Nanobody mutations against ribosomal protein bS6

The surface covered by this nanobody lay on bS6, a protein of the bacterial small ribosomal subunit. It took in the face of a β-sheet, neighbouring loops and a helix toward the C-terminus.

Target sequence: MKYYEIVLMIHPDKSDKVKVFISNYNRFIVEKKGKVHRTEDWGRRQLAYPIKKLQKAHYILMNIELSSNYIHEVRKKIQFDNFIIRHLIMCTTKNNITPSIMMNAVKEQQQEKRLSPVTNRSLVS

Starting nanobody: QVQLQESGGGLVQAGGSLRLSCAASGRTFSVFLVGWFRKAPGKEREFVAAIQLAGGNAYYADSVKGRFAFSRDNAKNTVYLQMNSLKPEDTAVYYCVAVTLIPGPGGGLRLLAYWGQGTQVTVSS

Structure prediction before any mutation:
């Protein structure tokens, strides 16, 4: 059994169906002998910049416990869901109370700095 | 496009208190997480604390748990880190970090971090 943190970005016009959506995912995970530890409904939030002409999206966070044998079935369900525009799945540990999103953002930023000379250059005008 | 300004650092004796501030400007409505990292000379940058803005959940590193606490002023787009019972080991440059979600490869999401310039905290014996 492993712990996963999942962020779902849902089309804002589907906000009224989010509770049914969450219930369906909860049932799917329980059917795979997993457990949903936490669901956070972040609501519709304005985007930093447009995605496919959308200015807003509805965000959901889920913390789940599931056998690694079944995480690919959850990913596949997400990928074929017409309501989900984008997603992020991160593996975490049971004892990690640090937000996985924050740690991954720092790690990705460091990696981009090493691999993208443009973002690392300092220009003196 | 988020700019962060830290303040509230300084010199304090062991056992003392400081309150760090992180004021955000720009597209602040897209920020999901705000947190603090610290960097001491000769050490790697370390996670200190983070808060999820939508739900208000706060996370603390074990080394600061019970001594540091978040608060915020949404009208000013500012989060605060109250640092109590300070120890010489807390001496570091403290960086505010704000995290947004942006489009990533393959229909996924990526994390994008914005960093402040840092504020020095020095705790003397």
């Amino acid at each position: 059994m492993k712990y996963y943190e999942i962020v779902l970005m849902i089309h804002p016009d589907k906000s009224d169906k989010v509770k049914v959506f969450i219930s369906n995912y909860n049932r799917f995970i329980v059917e795979k002998k997993g457990k949903v530890h936490r669901t956070e409904d972040w609501g519709r939030r304005q985007l930093a910049y447009p995605i496919k002409k959308l200015q807003k999206a509805h965000y959901i966070l889920m913390n789940i416990e599931l056998s690694s044998n079944y995480i690919h079935e959850v990913r596949k369900k997400i990928q074929f869901d017409n309501f989900i525009i984008r997603h992020l799945i991160m593996c975490t540990t049971k004892n990690n109370i640090t937000p996985s999103i924050m740690m991954n953002a720092v790690k990705e930023q460091q990696q981009e700095k090493r691999l993208s000379p443009v973002t690392n250059r300092s220009l003196v005008s | 496009q988020v700019q962060l300004q830290e303040s509230g650092g300084g010199l304090v004796q062991a056992g003392g208190s400081l309150r760090l501030s992180c004021a955000a400007s720009g597209r602040t409505f897209s920020v999901f997480l705000v947190g603090w990292f610290r960097k001491a000379p000769g050490k790697e940058r370390e996670f200190v604390a983070a808060i999820q803005l939508a739900g208000g959940n706060a996370y603390y590193a074990d080394s600061v748990k019970g001594r540091f606490a978040f608060s915020r002023d949404n009208a000013k787009n500012t989060v605060y880190l109250q640092m109590n019972s300070l120890k010489p080991e807390d001496t570091a440059v403290y960086y505010c970090v704000a995290v947004t979600l942006i489009p990533g490869p393959g229909g996924g999401l990526r994390l994008l971090a914005y960093w402040g310039q840092g504020t020095q905290v020095t705790v003397s014996s």

Every structure described here, and every gain, loss or lack of change in binding, was estimated by computation rather than measured. Numbering runs sequentially along each chain, without an antibody scheme. Mutated residues always belong to the nanobody, and the residues they touch to bS6. Each step was made on, and compared with, the best design so far, called the current lead.

Step 1. Pro103→Ser and Leu109→Val altered CDR3. Pro103 had rested on Tyr49, Ile51 and Arg86, while Leu109 lay against Met9 and Arg86 through Leu88, pairing backbones with His87. The modelled interaction got weaker. No reliable pose emerged, but smaller side chains may have left these patches underfilled.

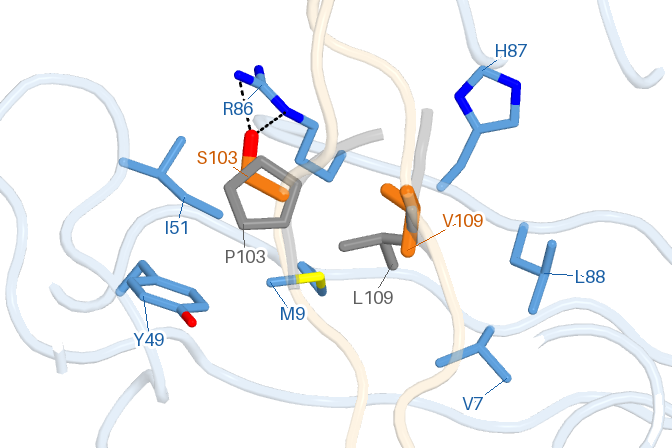
Pro103→Ser and Leu109→Val near target Tyr49, Arg86 and His87, with old side chains gray, new ones orange and target residues blue. Here and below, any dashes link polar atoms that lie close in one sampled model; only those that persist from model to model count as bonds in the text.

Step 2. Pro103→Phe replaced the same proline, and Gly108→Arg a glycine whose backbone hydrogen-bonded to Arg86. Computed binding went down. The pose was uncertain, though a positive charge beside Arg86 could have been unwelcome, as could losing the proline's rigidity.

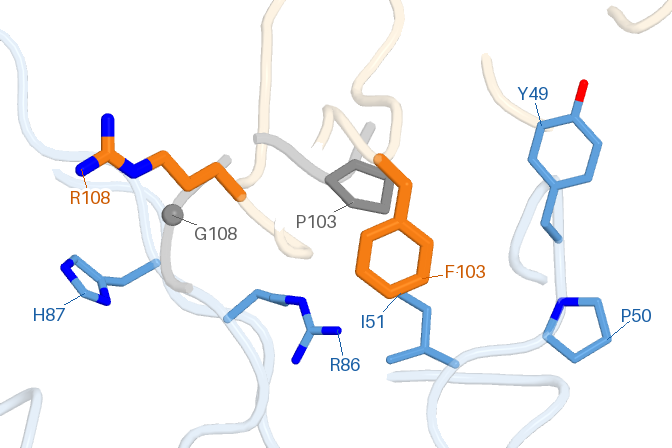
Pro103→Phe and Gly108→Arg near target Tyr49, Ile51 and Arg86.

Step 3. Ser30→Thr changed a CDR1 contact with Ala48. In CDR3, Leu111→Phe replaced a leucine that touched Leu88, Ile101, Asn104 and Ala105 and hydrogen-bonded through its backbone to target Glu108. Predicted binding was essentially unchanged, and the lead stayed. Phe111 reached Met90 and Thr30 bonded to the Gln46 backbone, but lost hydrogen bonds to Glu108, Ala48 and Arg45 perhaps offset these gains.

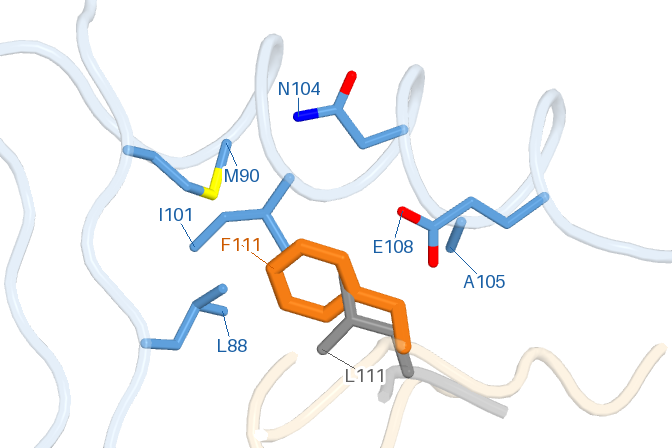
Leu111→Phe beside target Leu88, Met90 and Ile101.

Step 4. In CDR1, Phe29→Trp enlarged a ring lying on Gln46, and Val31→Ile changed a residue whose backbone bonded to target Arg45. The modelled interaction held about level, so neither was kept. Trp29 added a hydrogen bond to the Leu47 backbone while Ile31 only grazed Arg45, plausibly an even trade.

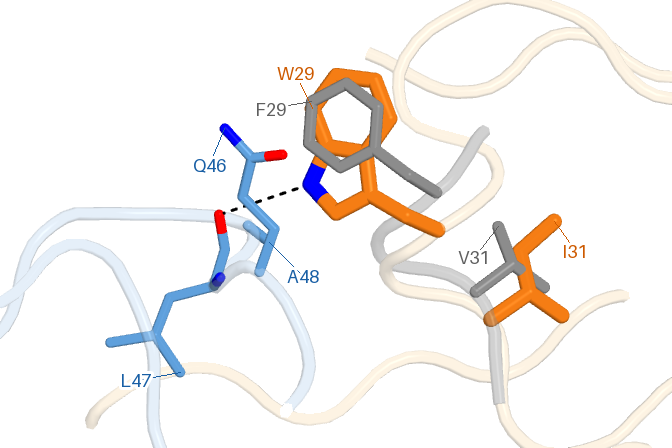
Phe29→Trp and Val31→Ile by target Gln46, Leu47 and Ala48.

Step 5. Ala54→Pro changed a CDR2 contact with Trp42, and Leu111→Pro replaced the leucine lying between Leu88 and the helix. The pair was predicted to boost binding greatly and became the current lead. Pro54 stayed on Trp42, and Pro111 kept Ile101, Asn104 and Ala105. The nanobody's Gln52 now hydrogen-bonded to Glu40, and its Gly107 to His87. Proline restricts the backbone, so either mutation may have held its loop in a favorable shape.

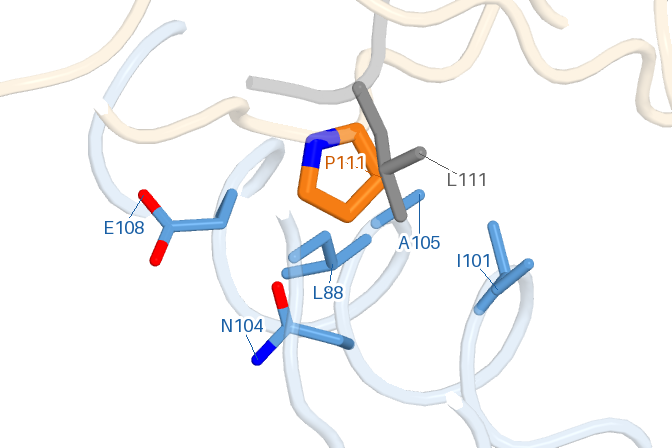
Leu111→Pro near target Ile101, Asn104 and Ala105.

Step 6. Pro103→Tyr and Leu109→Gln revisited the CDR3 contacts with Tyr49 and Ile51 and with the strand around His87. Computed binding fell sharply, leaving no dependable pose. A polar amide probably suited the Met9 and Leu88 patch poorly, although the proline's loss could equally have mattered.

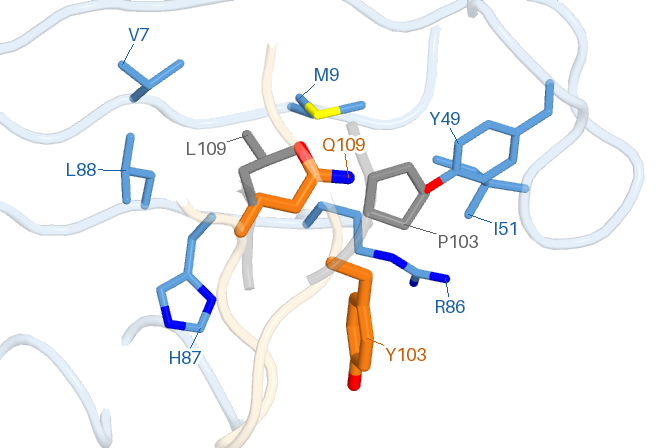
Pro103→Tyr and Leu109→Gln near target Met9, Tyr49 and Leu88.

Step 7. Leu33→Phe replaced a CDR1 leucine touching Pro99 and Ile101, and Gln52→Asn shortened a CDR2 residue that bonded to Glu40 and leaned on Trp42. The modelled interaction got stronger, and both joined the lead. Phe33 spanned Trp42 and Ile101, while Asn52 preserved the Glu40 bond. The shorter amide may have made room for the ring to bridge sheet and helix.

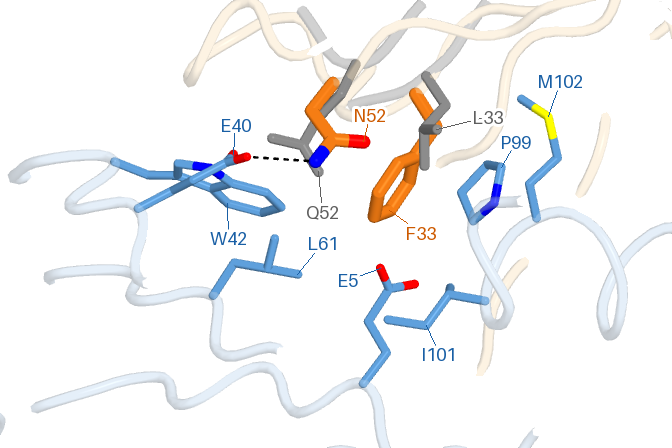
Leu33→Phe and Gln52→Asn among target Glu40, Trp42 and Ile101.

Step 8. Val34→Ile altered a CDR1 residue that scarcely reached Met102, and Leu101→Trp a CDR3 contact with Val7. Together they were predicted to destabilize the complex severely. Ile34 remained marginal, while Trp101 spread across target Val7, Tyr59, Leu88 and Ile101. The nanobody's Pro103 left Arg86, so the bulky indole may have displaced the loop despite its added contacts.

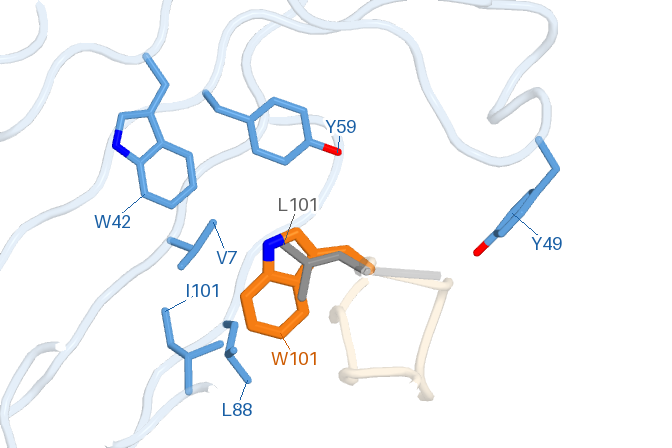
Leu101→Trp among target Val7, Tyr59, Leu88 and Ile101.

Step 9. Arg110→Pro replaced an arginine brushing the target's tail, and Pro111→Leu restored leucine against Ile101 and Ala105. Computed binding dropped steeply. Pro110 made no lasting contact and Leu111 added Leu88, but the backbone pairing of the nanobody's Gly107 with His87 disappeared. Shifting the proline by one position probably reshaped CDR3.

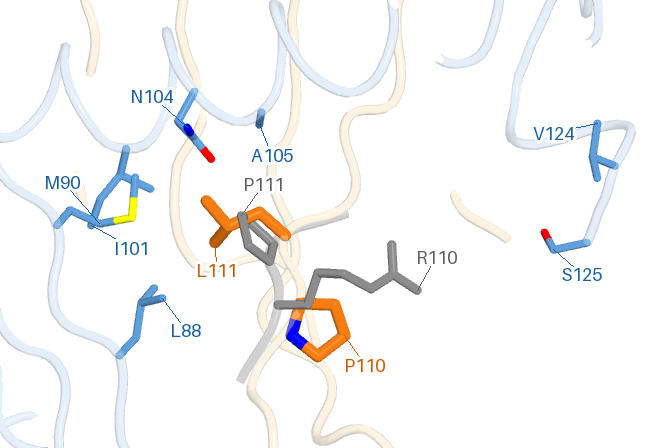
Arg110→Pro and Pro111→Leu near target Leu88, Ile101 and Ala105.

Step 10. Tyr59→Lys removed a CDR2 ring lying along Asn96 through Pro99, and Leu109→Lys the leucine against Met9 and Leu88. The modelled interaction became much weaker. No convincing pose was found, but both mutations brought charge to nonpolar contacts, and one put it near Arg86, a likely cost.

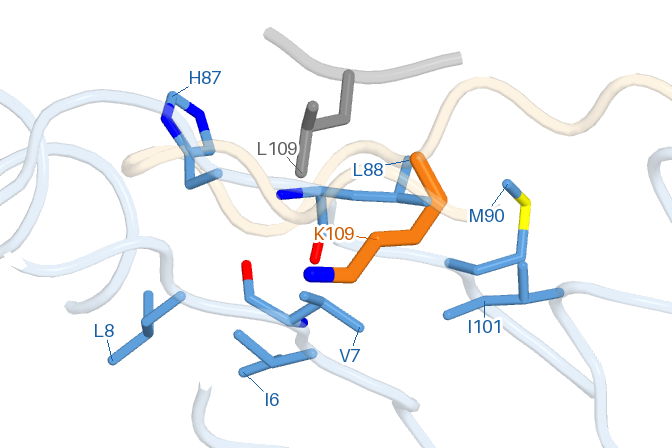
Leu109→Lys, with the variant laid onto the earlier design's pose, near target Val7, His87 and Leu88.

Step 11. In CDR3, Leu101→Thr changed the Val7 contact, and Tyr114→Trp a residue just skimming Ser122. These were predicted to diminish binding greatly. Without a trustworthy pose the cause stayed unclear, though threonine may have been too small and polar for that spot.

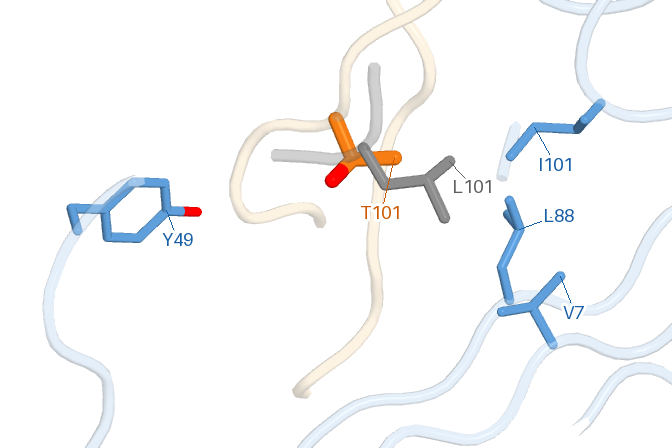
Leu101→Thr near target Val7, Leu88 and Ile101.

Step 12. Phe32→Tyr added a hydroxyl to the CDR1 ring against target Trp42, Arg45 and Tyr59, while Phe33→Asp replaced the ring between Trp42 and Ile101. Computed binding plunged. The pose was unresolved, but burying a carboxylate among hydrophobic groups would be expected to be costly.

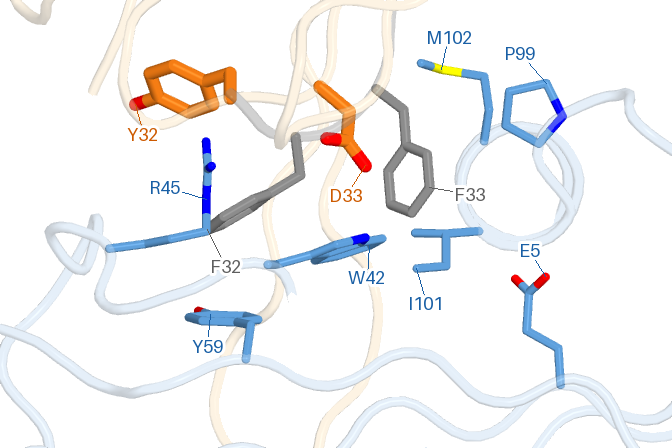
Phe32→Tyr and Phe33→Asp near target Trp42, Tyr59 and Ile101.

Step 13. Phe32→Tyr was next paired with Phe33→Glu, changing the same rings on Trp42. Again the modelled interaction got far weaker. Tyr32 hydrogen-bonded to Glu5, Glu33 sat close to that same acid, and the nanobody's Asn52 lost its Glu40 bond. Charge repulsion was a plausible cause, although the tyrosine, present both times, could have shared the blame.

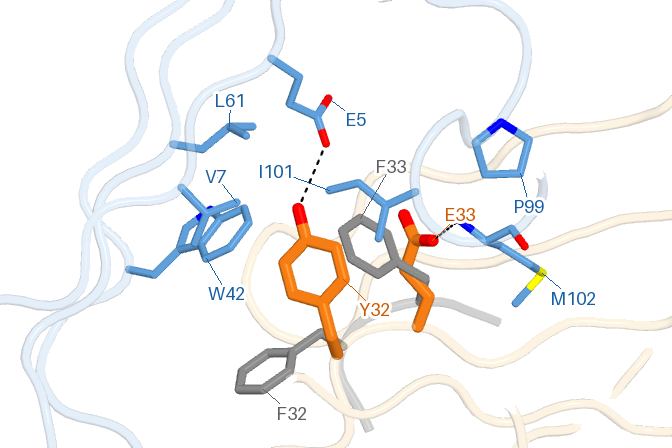
Phe32→Tyr and Phe33→Glu near target Glu5, Trp42 and Met102.

Step 14. Arg27→Thr changed a CDR1 residue in faint contact with Ala48, and Phe32→Pro removed the ring against target Trp42, Arg45 and Tyr59. The prediction was a strongly destabilized complex. Thr27 had no persistent partner and Pro32 kept only Trp42, suggesting that the aromatic packing was missed.

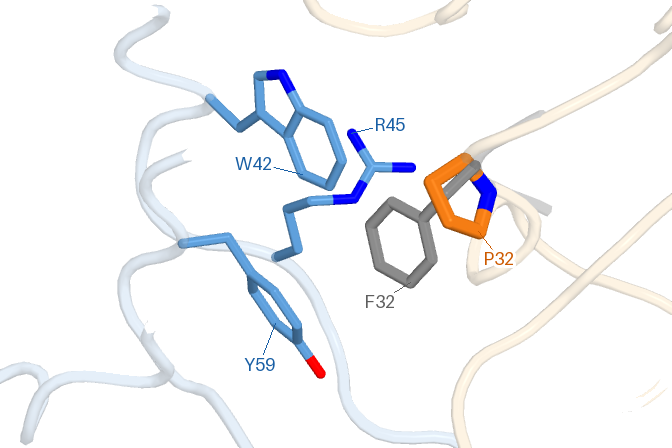
Phe32→Pro beside target Trp42, Arg45 and Tyr59.

Step 15. Ser30→Ile and Tyr114→Glu changed residues that only grazed Ala48 and Ser122, respectively. Computed binding went down. Ile30 settled against Arg45 through Leu47, Glu114 found no stable partner, and the nanobody's Phe32 lost Arg45. These contacts offered no clear explanation.

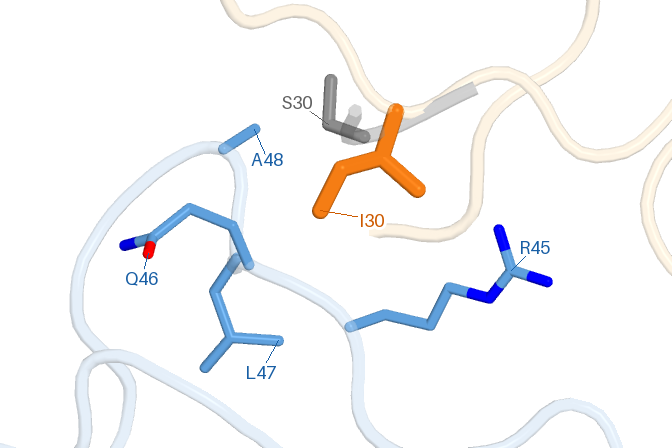
Ser30→Ile by target Arg45, Gln46 and Leu47.

Step 16. Asn52→Pro removed the amide bonded to Glu40, and Leu101→Asp the leucine on Val7. A large loss of binding was predicted, with no credible pose. Proline could not donate that hydrogen bond, and aspartate probably fitted the nonpolar surface badly.

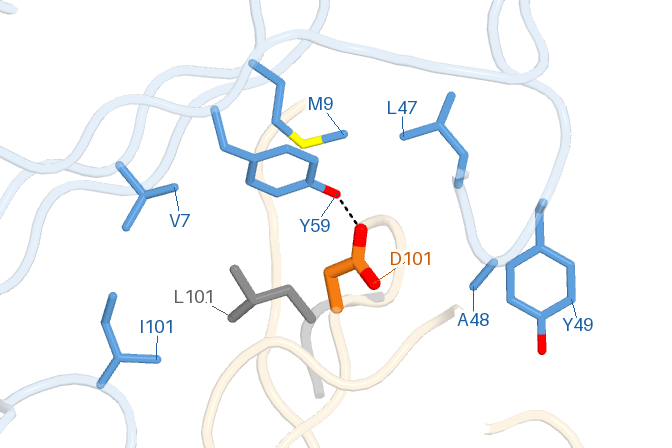
Leu101→Asp near target Val7, Met9 and Tyr59.

Step 17. Pro111→Ile changed the contact with Ile101 and Ala105, and Ala113→Leu a CDR3 residue whose backbone bonded to Gln109. The modelled interaction weakened. Ile111 added Leu88, and Leu113 lay on Ala105 and Val106 without the Gln109 bond. The nanobody's Pro103 also left Arg86, hinting that loop shape outweighed extra hydrophobic bulk.

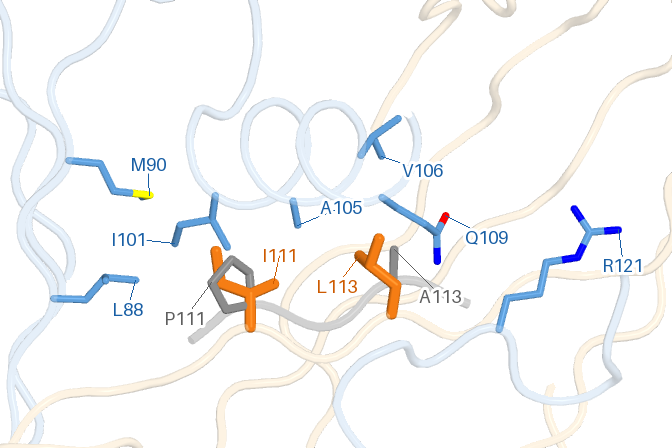
Pro111→Ile and Ala113→Leu near target Leu88, Ala105 and Gln109.

Step 18. Gly55→Thr altered a CDR2 glycine hardly touching Glu40 and Trp42, and Gly108→Glu the glycine whose backbone bonded to Arg86. Computed binding went up, and both entered the lead. Thr55 rested on Glu40, while the new Glu108 kept the Arg86 bond, lay against His87 and formed a salt bridge with Arg75. An acid plausibly suited this basic patch, where Gly108→Arg had accompanied a decline, though Thr55 may also have contributed.

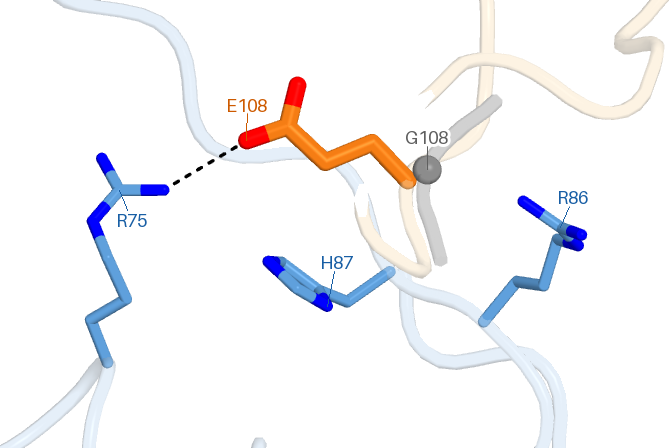
Gly108→Glu beside target Arg75, Arg86 and His87.

That design was the best overall, with a confidently modelled interface and far stronger predicted binding than the start. It carried Leu33→Phe, Gln52→Asn, Ala54→Pro, Gly55→Thr, Gly108→Glu and Leu111→Pro.

Final nanobody: QVQLQESGGGLVQAGGSLRLSCAASGRTFSVFFVGWFRKAPGKEREFVAAINLPTGNAYYADSVKGRFAFSRDNAKNTVYLQMNSLKPEDTAVYYCVAVTLIPGPGGELRPLAYWGQGTQVTVSS

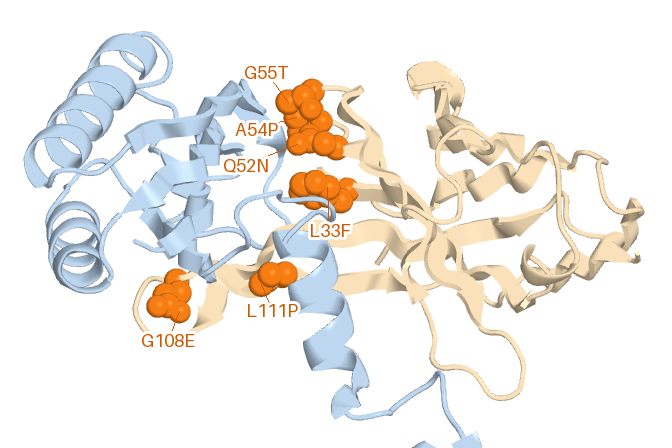
The final complex, with the target pale blue, the nanobody pale orange and side chains differing from the start as orange spheres.

Because mutations came in pairs, preferences at single positions remained inferences. The predictions favored aromatic rings at nanobody positions 32 and 33 around target Trp42, a short hydrogen-bond donor at 52 facing Glu40, and an acid at 108 beside Arg75. They favored medium hydrophobic side chains at 101 and 109 on the sheet, prolines at 54, 103 and 111, and CDR3 backbone pairing with His87. The nanobody's Tyr59 covered Thr98 and Pro99, while its framework Phe37, Phe47 and Trp115, never mutated, lay along the helix. The predictions argued against charged or polar groups at 33, 101 and 109, against arginine at 108, and against extra bulk that shifted CDR3 off Arg86.